Target, exonuclease domain-containing protein from Vibrio: MKFWYIDVEISGTRAFDEVIEVAIIEVTSDNSNCNWIFDSLIAGVDSITPSQESLTGISMNDLSQQGLPSIDLVVQHLLSIPKDTILVSYSLQFDLDFICHTAELYGNEKLTGKGFQGICLLNEVKALTGKHVSLDDALGIVRMNHRASVDAKLHFELHKRIRRRKRTNSSLFIANRTPSILI
Starting binder, a nanobody: QVQLVESGGGVVQPGRSLRLSCAASGSTISNYLMGWYRQAPGKQRELVASISKDSEYINYADSVKGRFTISRDNSKNTMYLQMNSLKPEDTAVYYCYALRQPDFDTPPTGPRNYWGQGTQVTVSS

Co-folded model of the target and the binder:
Amino acid sequence: MKFWYIDVEISGTRAFDEVIEVAIIEVTSDNSNCNWIFDSLIAGVDSITPSQESLTGISMNDLSQQGLPSIDLVVQHLLSIPKDTILVSYSLQFDLDFICHTAELYGNEKLTGKGFQGICLLNEVKALTGKHVSLDDALGIVRMNHRASVDAKLHFELHKRIRRRKRTNSSLFIANRTPSILI
Amino acid sequence: QVQLVESGGGVVQPGRSLRLSCAASGSTISNYLMGWYRQAPGKQRELVASISKDSEYINYADSVKGRFTISRDNSKNTMYLQMNSLKPEDTAVYYCYALRQPDFDTPPTGPRNYWGQGTQVTVSS
């Protein structure tokens, strides 16, 4: 059994905003083998909101110099996810919704209706503590900015803590994309 | 910093085959996700195929599945695209692409995305 820890950064929360960074790491369930599946900026969006630029440190110039032409490579990796692999993120449905939305803006509907076995760490933390807290608060850390590669590793660290505490498997669910039909 | 040079492009008739090569220098490709993109005249650059650093994850665009095969030989620092049953719609400039993926424990530094100069593939009767 393997886990894919994913995170995205976005240009904002407006209707035309897009994913601008994706990171995915693969970790074996014994935590012994860790590999990058994907880590890149994604170009295409016209602007990044000032609040998101401040949060991430990602500029439009970074996207033009280092961004992939589209999210299609991310979509292909997700479509090729092995059947016994569990997708993990702090806010998993949010990440998948934004990836799907970004792909659909450019006519790519291949993720529409696809279900994933997933773990939403926000829900795990809320179940354990009774509180809705940020990733940083759940880990007890303070950071200057947020990048997808750092956050994907932090998802892995938090999941390790939860698994030790429960000594059981995390809750599983089928993550669904918006605006896609729920499965 | 890796440099990428494509070769093997040319003009062929429909139904024929070509093999593209992407030779890397300046760094080993063992730490890179590699891929092929193509750009037809008046179109955006599109993903054709990708291959992970350990060849465990291989992806194809729907339009080339079953006809094209991506591969890599890390000992020769080279990636390949075997293109069979070529069609006129495969006509494009083909670009080698590399995405640097650092060691898990080492923070990434410097540029991560690298492109070749492109090689022309023309399929016409």
């Amino acid at each position: 059994m393997k886990f894919w820890y994913i995170d995205v950064e976005i240009s904002g929360t407006r209707a035309f905003d897009e994913v601008i960074e994706v990171a995915i790491i693969e970790v074996t369930s014994d935590n012994s083998n860790c590999n990058w599946i994907f880590d890149s900026l994604i170009a295409g969006v016209d602007s990044i909101t000032p609040s998101q630029e401040s949060l991430t440190g990602i500029s439009m110039n970074d996207l033009s110099q280092q961004g992939l032409p589209s999210i299609d490579l991310v979509v292909q990796h997700l479509l090729s996810i092995p059947k016994d692999t569990i997708l993990v993120s702090y806010s998993l449905q949010f990440d998948l919704d934004f990836i799907c939305h970004t792909a659909e803006l450019y006519g790519n509907e291949k993720l529409t209706g696809k279900g994933f076995q997933g773990i939403c760490l926000l829900n795990e933390v809320k179940a354990l503590t009774g509180k809705h807290v940020s990733l940083d608060d759940a880990l007890g850390i303070v950071r200057m900015n947020h990048r997808a590669s750092v956050d994907a590793k932090l998802h892995f660290e938090l999941h390790k803590r939860i698994r030790r505490r429960k000594r059981t498997n995390s809750s599983l669910f089928i993550a669904n994309r918006t605006p896609s039909i729920l499965i | 910093q890796v440099q990428l040079v494509e070769s093997g492009g040319g003009v062929v008739q429909p139904g024929r085959s070509l093999r593209l090569s992407c030779a890397a220098s300046g760094s080993t490709i063992s730490n890179y996700l590699m891929g092929w993109y193509r750009q037809a005249p008046g179109k955006q650059r599109e993903l054709v195929a990708s291959i992970s650093k350990d060849s465990e994850y291989i992806n194809y665009a729907d339009s080339v599945k079953g006809r094209f095969t991506i591969s890599r030989d890390n000992s020769k620092n080279t990636m390949y695209l075997q293109m069979n049953s070529l069609k006129p719609e495969d006509t494009a400039v083909y670009y080698c692409y590399a995405l640097r993926q650092p060691d898990f424990d080492t923070p990434p530094t410097g540029p991560r995305n690298y492109w070749g100069q492109g090689t022309q593939v023309t399929v016409s009767s």

Residues were numbered sequentially along each chain as shown, not by an antibody scheme. No laboratory measurement stands behind anything here: the structures and the effects on binding were all computed.

The site on the target combined a helical stretch (Gln66, Leu73, Gln76, Ser80), the edges of strands (Lys2, Trp4, Ile25, Glu26 and Cys34 to Leu41) and loops around Leu68, Pro69 and Pro82. Greasy patches lay close to charges of both signs, with Glu21, Glu26 and Asp39 on one side of the balance and Lys2, Lys110 and Lys153 on the other.

The starting nanobody met this surface mainly with its second and third binding loops, CDR2 and CDR3. In CDR2, Tyr57 and Asn59 reached the target's strands and helix. In CDR3, Gln101 and Phe104 sat against the strands, while Arg112 paired with target Asp39. Framework residues Tyr37, Leu47 and Trp115 added nonpolar contacts with Leu73 and Pro69, and Asp62 formed a salt bridge with Lys110.

The first mutant carried glutamate 56 to tryptophan, in CDR2. The glutamate formed a salt bridge with target Lys2, though it also sat near the like-charged Glu26. The mutant was predicted to bind far worse than the starting design, which remained the current lead. The model could not place the tryptophan with any confidence. A likely reason is that this bulky, neutral side chain could not replace the charge pairing with Lys2.

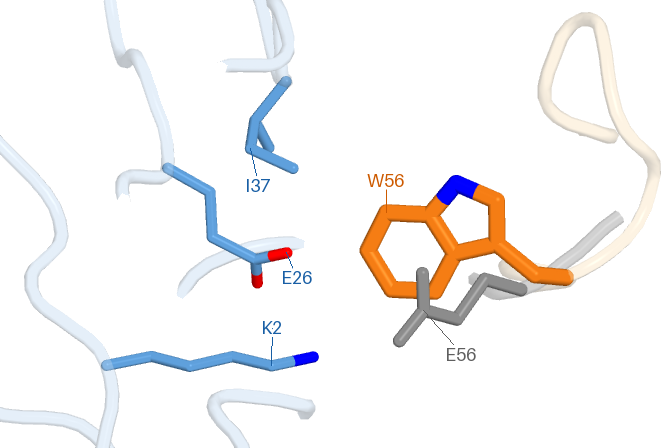
Close-up of glutamate 56 to tryptophan near target Lys2, Glu26 and Ile37, with the old side chain in gray, the new one in orange and the target in blue. Each close-up shows one of several predicted models, with close polar atoms joined by dashes; only those that persist from model to model count as bonds in the text.

Next came tyrosine 57 to glycine, also in CDR2. The tyrosine lay against target Trp4, Glu26, Ile37 and Pro82, and hydrogen-bonded to Glu26. Without it, the nanobody was predicted to bind far worse, and the current lead did not change. Glycine's position was not reliably modelled. Having no side chain, it could supply neither the aromatic surface nor the hydrogen bond, which probably accounts for much of the loss.

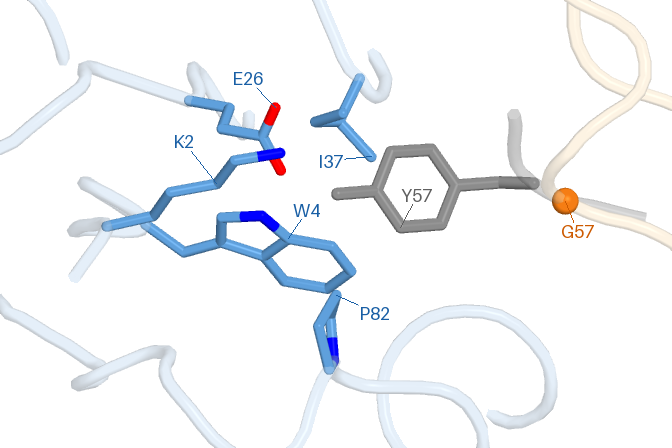
Close-up of tyrosine 57 to glycine near target Lys2, Trp4, Glu26, Ile37 and Pro82.

Tyrosine 97 to tryptophan followed, in CDR3, where the tyrosine rested on target Leu68. This mutant was predicted to bind better and became the current lead. Trp97 covered both Leu68 and Leu73, and the nanobody's Arg45 now touched Pro69, although Pro102 lost a backbone hydrogen bond to Trp36. The larger aromatic surface probably suited this nonpolar patch in the setting of the starting loop.

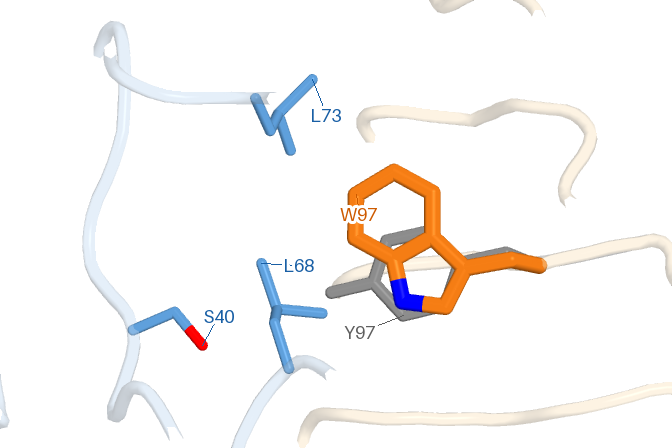
Close-up of tyrosine 97 to tryptophan near target Ser40, Leu68 and Leu73.

The following replacement was arginine 112 to lysine, late in CDR3. The arginine held a salt bridge with target Asp39, and its backbone hydrogen-bonded to Gln66. The lysine mutant was predicted to bind better than the current lead and took its place. Lys112 kept both interactions, while nearby Leu99 gained contact with Phe38 and Asn113 a hydrogen bond to Ser40. Since the positive charge was preserved, the gain may have come from these neighboring adjustments, but the contacts do not settle it.

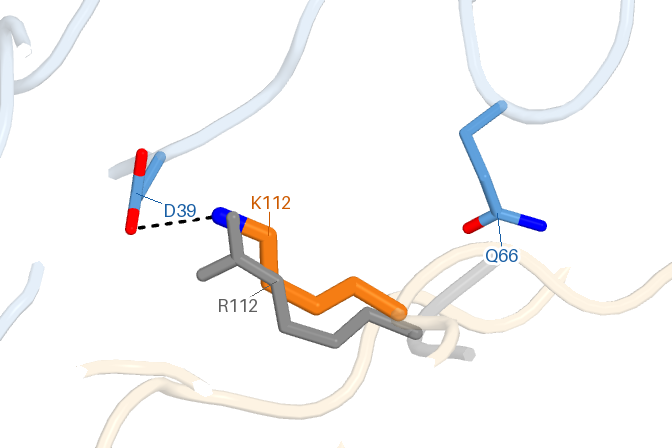
Close-up of arginine 112 to lysine near target Asp39 and Gln66.

The next mutant combined glutamate 56 to lysine with tryptophan 97 to valine. Glu56 was paired with target Lys2, and Trp97 covered Leu68 and Leu73. Together the replacements were predicted to bind better, and both were carried forward in the new current lead. Lys56 now formed a salt bridge with Glu26, at the price of sitting near Lys2, while Val97 had no lasting contact with the target. Elsewhere, Leu99 moved onto Leu68 and lost Ser40, Gln101 gained a hydrogen bond to the backbone of Trp36, Lys112 added a salt bridge with Glu21, and Asn113 lost its bond to Ser40. The charge reversal at 56 plausibly exchanged one partner for another, but this mutant cannot show which replacement helped.

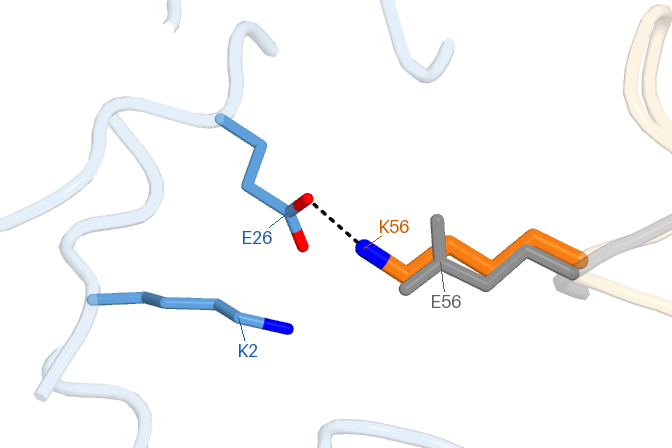
Close-up of glutamate 56 to lysine near target Lys2 and Glu26.

Proline 111 to glutamine came next. This CDR3 proline only grazed target Gln66. The mutant was predicted to bind worse, so the current lead stood. Gln111 made fuller contact with Gln66, yet Lys112 next door lost its contact with Leu41. The extra contact evidently did not pay in the prediction, and the interface offers no clear explanation.

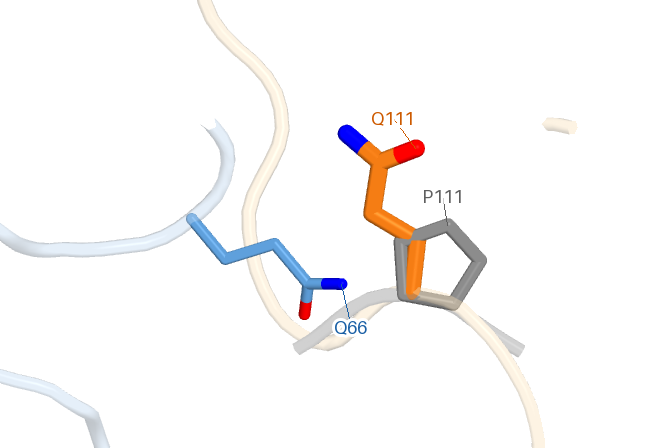
Close-up of proline 111 to glutamine near target Gln66.

Another mutant changed two CDR3 positions, proline 111 to leucine and asparagine 113 to leucine. Pro111 had slight contact with target Gln66, and the side chain of Asn113 hydrogen-bonded to that residue's backbone. Predicted binding was about the same, and the current lead was kept. Leu111 lay against Gln66, while Leu113 covered Gln66, Gly67 and Leu68 and made a hydrogen bond through its own backbone. Against that, Lys112 lost Glu21 and Leu41, and Leu99 exchanged Leu68 for Ser40. New nonpolar contact may have offset the lost polar contact, with the two leucines' shares unknown.

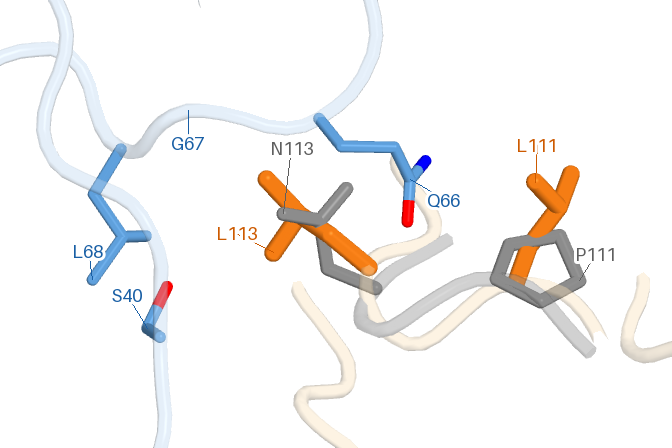
Close-up of proline 111 to leucine and asparagine 113 to leucine near target Ser40, Gln66, Gly67 and Leu68.

Leucine 99 to phenylalanine altered a CDR3 side chain that rested on target Leu68. The result was predicted to bind far worse than the current lead, which was retained. No trustworthy position emerged for Phe99. Both side chains are nonpolar, so size is the likelier problem: the ring may have been too large for the space that leucine filled.

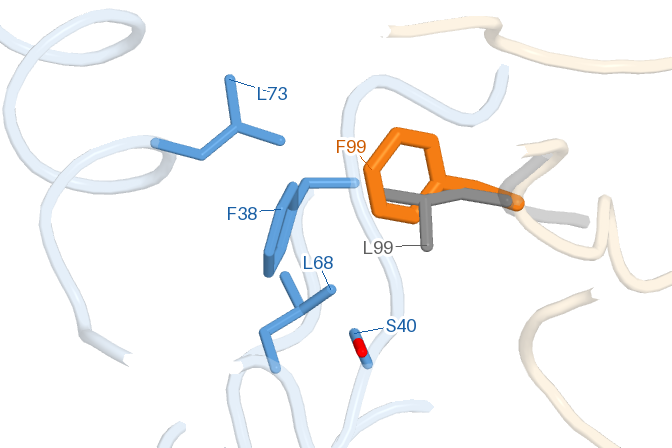
Close-up of leucine 99 to phenylalanine near target Phe38, Ser40, Leu68 and Leu73.

The next mutant paired asparagine 59 to arginine, in CDR2, with phenylalanine 104 to tryptophan, in CDR3. Asn59 touched target Gln76 and hydrogen-bonded to Ser80. Phe104 filled a patch formed by Ile25, Cys34, Lys153 and Phe156, with a backbone hydrogen bond to Lys153. Predicted binding was far worse, and neither replacement was kept. Trp104 preserved all of Phe104's listed contacts. Arg59 spread over Gln76, His77 and Ser80 but lost the hydrogen bond to Ser80, which may have contributed. The two effects cannot be separated.

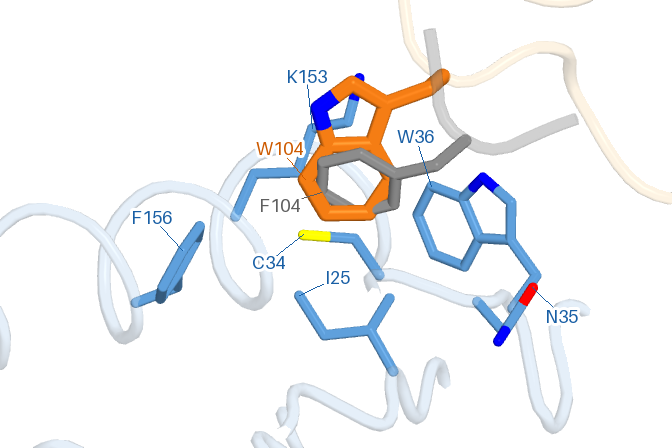
Close-up of phenylalanine 104 to tryptophan near target Ile25, Cys34, Asn35, Trp36, Lys153 and Phe156.

Lysine 56 to glutamate was then joined with asparagine 113 to valine. Lys56 was paired with target Glu26, and Asn113 was bonded to the backbone of Gln66. This mutant was predicted to bind worse, leaving the current lead in place. Glu56 returned to Lys2, and Val113 touched Leu68 while bonding to Gln66 through its backbone. Lys112 lost Glu21 and Leu41, and Leu99 left Leu68 for Ser40. Fewer charge pairings for Lys112 may explain part of the drop, but the blame cannot be divided between the replacements.

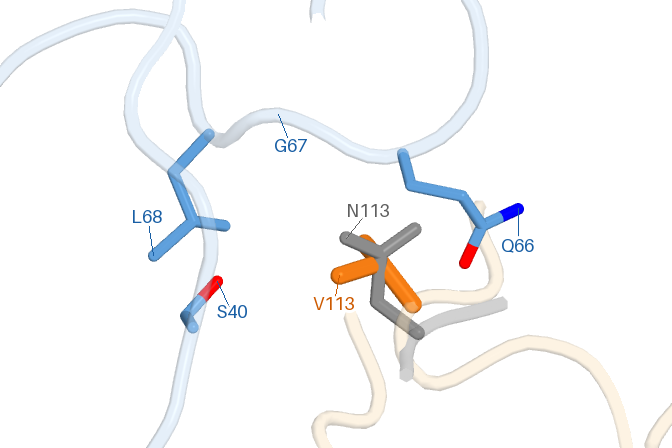
Close-up of asparagine 113 to valine near target Ser40, Gln66, Gly67 and Leu68.

Asparagine 113 to lysine tested the same CDR3 position alone. The asparagine's side chain held the backbone of target Gln66. The lysine mutant was predicted to bind far worse and was not carried forward. Lys113 actually gained contacts, reaching the backbones of both Gln66 and Gly67. However, Gln101 lost its hydrogen bonds to the backbones of Trp36 and Ile37, and Lys112 lost Glu21. A second positive charge directly beside Lys112 may have disturbed the loop.

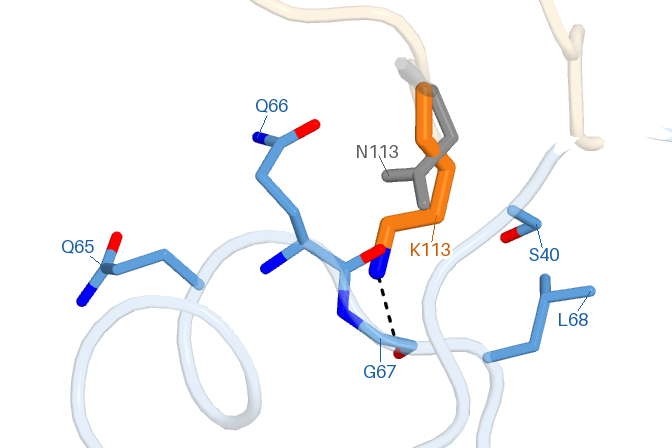
Close-up of asparagine 113 to lysine near target Ser40, Gln65, Gln66, Gly67 and Leu68.

In proline 102 to phenylalanine, the residue replaced was a CDR3 proline lying against target Trp36. Binding was predicted to be worse, and the current lead stayed. Phe102 made a backbone hydrogen bond to Trp36 but lost the side-chain contact, and Lys112 lost Leu41. The bulkier ring perhaps fitted less well beside Trp36 than the compact proline.

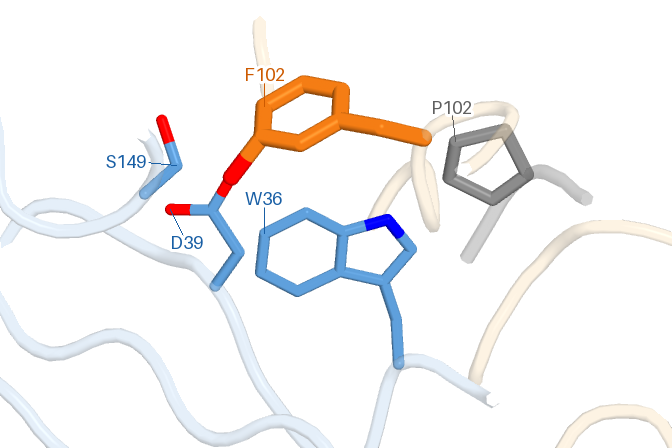
Close-up of proline 102 to phenylalanine near target Trp36, Asp39 and Ser149.

Lysine 56 to phenylalanine and phenylalanine 104 to leucine were made together. Lys56 formed the salt bridge with target Glu26, and Phe104 occupied the patch around Ile25, Cys34, Lys153 and Phe156. The pair was predicted to bind far worse than the current lead, which did not change. Phe56 found no stable partner. Leu104 kept the backbone bond to Lys153 but lost the patch, and Gln101 lost its bonds to the Trp36 and Ile37 backbones. Lost charge and lost aromatic surface are both plausible causes, in unknown proportion.

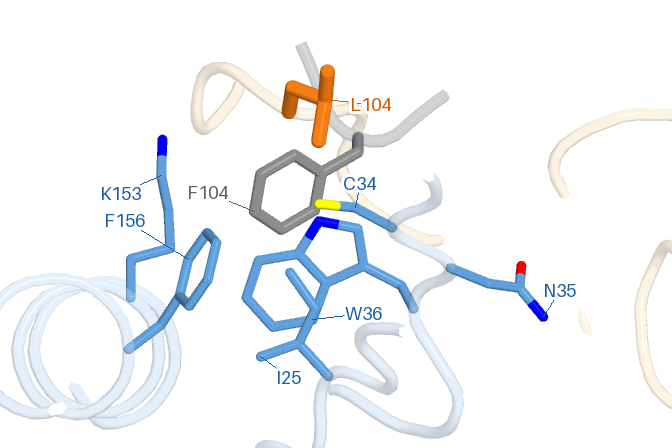
Close-up of phenylalanine 104 to leucine near target Ile25, Cys34, Asn35, Trp36, Lys153 and Phe156.

Asparagine 113 to aspartate was a change of similar size, again where the side chain bonded to the backbone of target Gln66. The mutant was predicted to bind far worse, and asparagine remained in the current lead. Asp113 still touched Gln66 but no longer hydrogen-bonded to it. The added negative charge probably suited this spot less than the neutral amide.

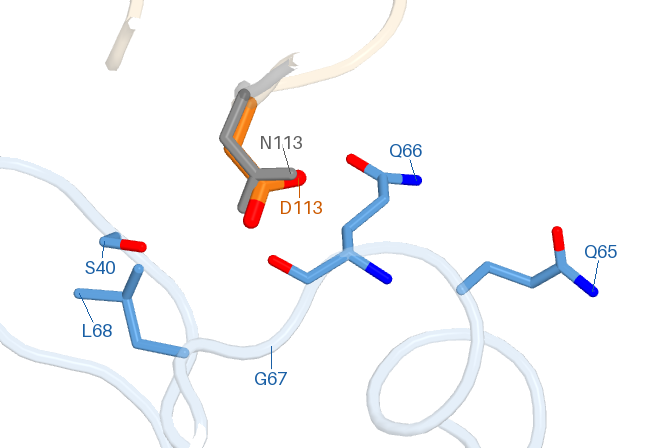
Close-up of asparagine 113 to aspartate near target Ser40, Gln65, Gln66, Gly67 and Leu68.

Serine 50 to threonine, in CDR2, was combined with phenylalanine 104 to valine. Ser50 had only marginal contact with target Leu73 and His77, while Phe104 filled its patch near Phe156. Predicted binding was far worse, so the current lead was unchanged. Thr50 made firmer contact with Leu73. Val104 kept the backbone bond to Lys153 but none of the side-chain contacts, and Gln101 lost its bond to the Ile37 backbone. The smaller side chain at 104 is a reasonable suspect, though not an isolated one.

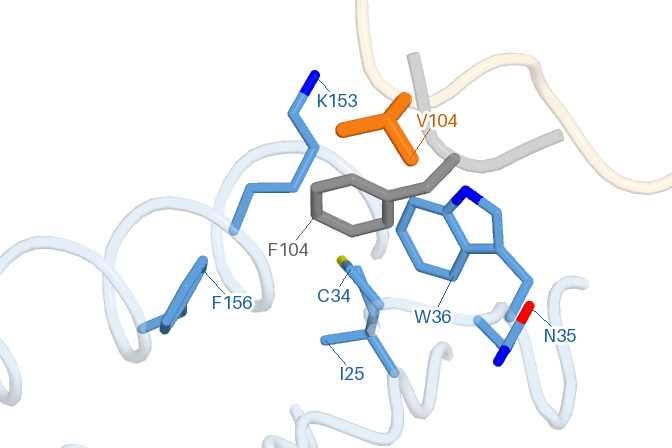
Close-up of phenylalanine 104 to valine near target Ile25, Cys34, Asn35, Trp36, Lys153 and Phe156.

Valine 97 to tyrosine restored the starting residue within the current lead. Val97 had no lasting contact with the target. The tyrosine mutant was predicted to bind far worse and was set aside. Tyr97 did regain Leu68, but Leu99 left that residue for Ser40, Arg45 lost Pro69 and Lys112 lost Glu21. In this version of the loop, the larger side chain may have crowded its neighbors.

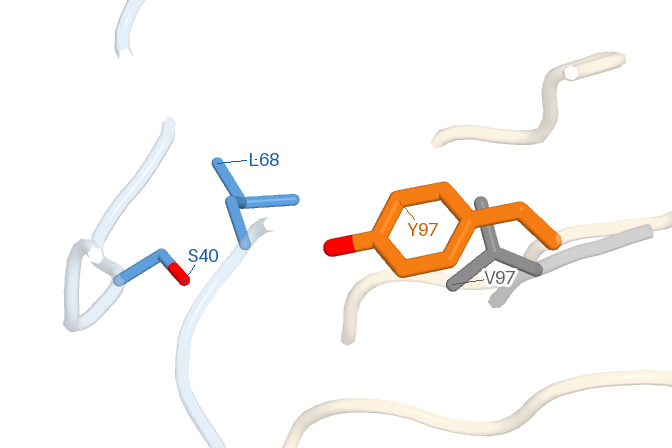
Close-up of valine 97 to tyrosine near target Ser40 and Leu68.

The overall best was therefore the mutant with lysine 56, valine 97 and lysine 112, predicted to bind far better than the starting design.

Final binder: QVQLVESGGGVVQPGRSLRLSCAASGSTISNYLMGWYRQAPGKQRELVASISKDSKYINYADSVKGRFTISRDNSKNTMYLQMNSLKPEDTAVYYCVALRQPDFDTPPTGPKNYWGQGTQVTVSS

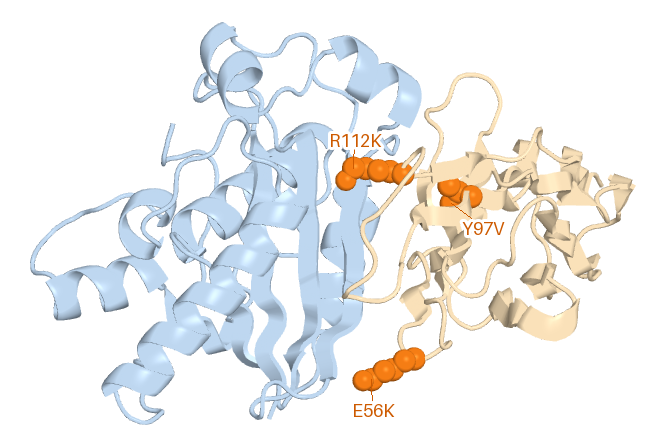
The whole final complex, with the target in pale blue, the binder in pale orange and the side chains that differ from the start as orange spheres.

For this target, the predictions favored a binder that matched charges at the rim and filled the nonpolar patches without crowding them. Position 56 called for a charged side chain: lysine could pair with Glu26 and glutamate with Lys2, whereas tryptophan alone, and phenylalanine in a pair, did badly. Lysine's advantage over glutamate was never isolated. Position 112 favored a positive charge facing Asp39, with lysine preferred to arginine.

Tyr57 appeared to need its aromatic ring and hydrogen bond, although only glycine was tried against it. Phe104 seemed well matched to the patch around Ile25 and Phe156. Leucine and valine lost that patch and tryptophan kept it, but every replacement there came with another, so the preference remains provisional. Leu99 and Pro102 were better left compact than exchanged for phenylalanine.

At 113, a neutral side chain was favored. Asparagine held the backbone of Gln66, either charge was costly, and leucine was tolerated alongside leucine 111. Position 97 depended on its surroundings: tryptophan improved on tyrosine early on, and valine later far outdid tyrosine despite touching nothing lasting. The broader lesson is that added contact was a poor guide by itself. Several replacements gained contacts locally and were still predicted to bind worse, often as Gln101, Leu99 or Lys112 lost theirs.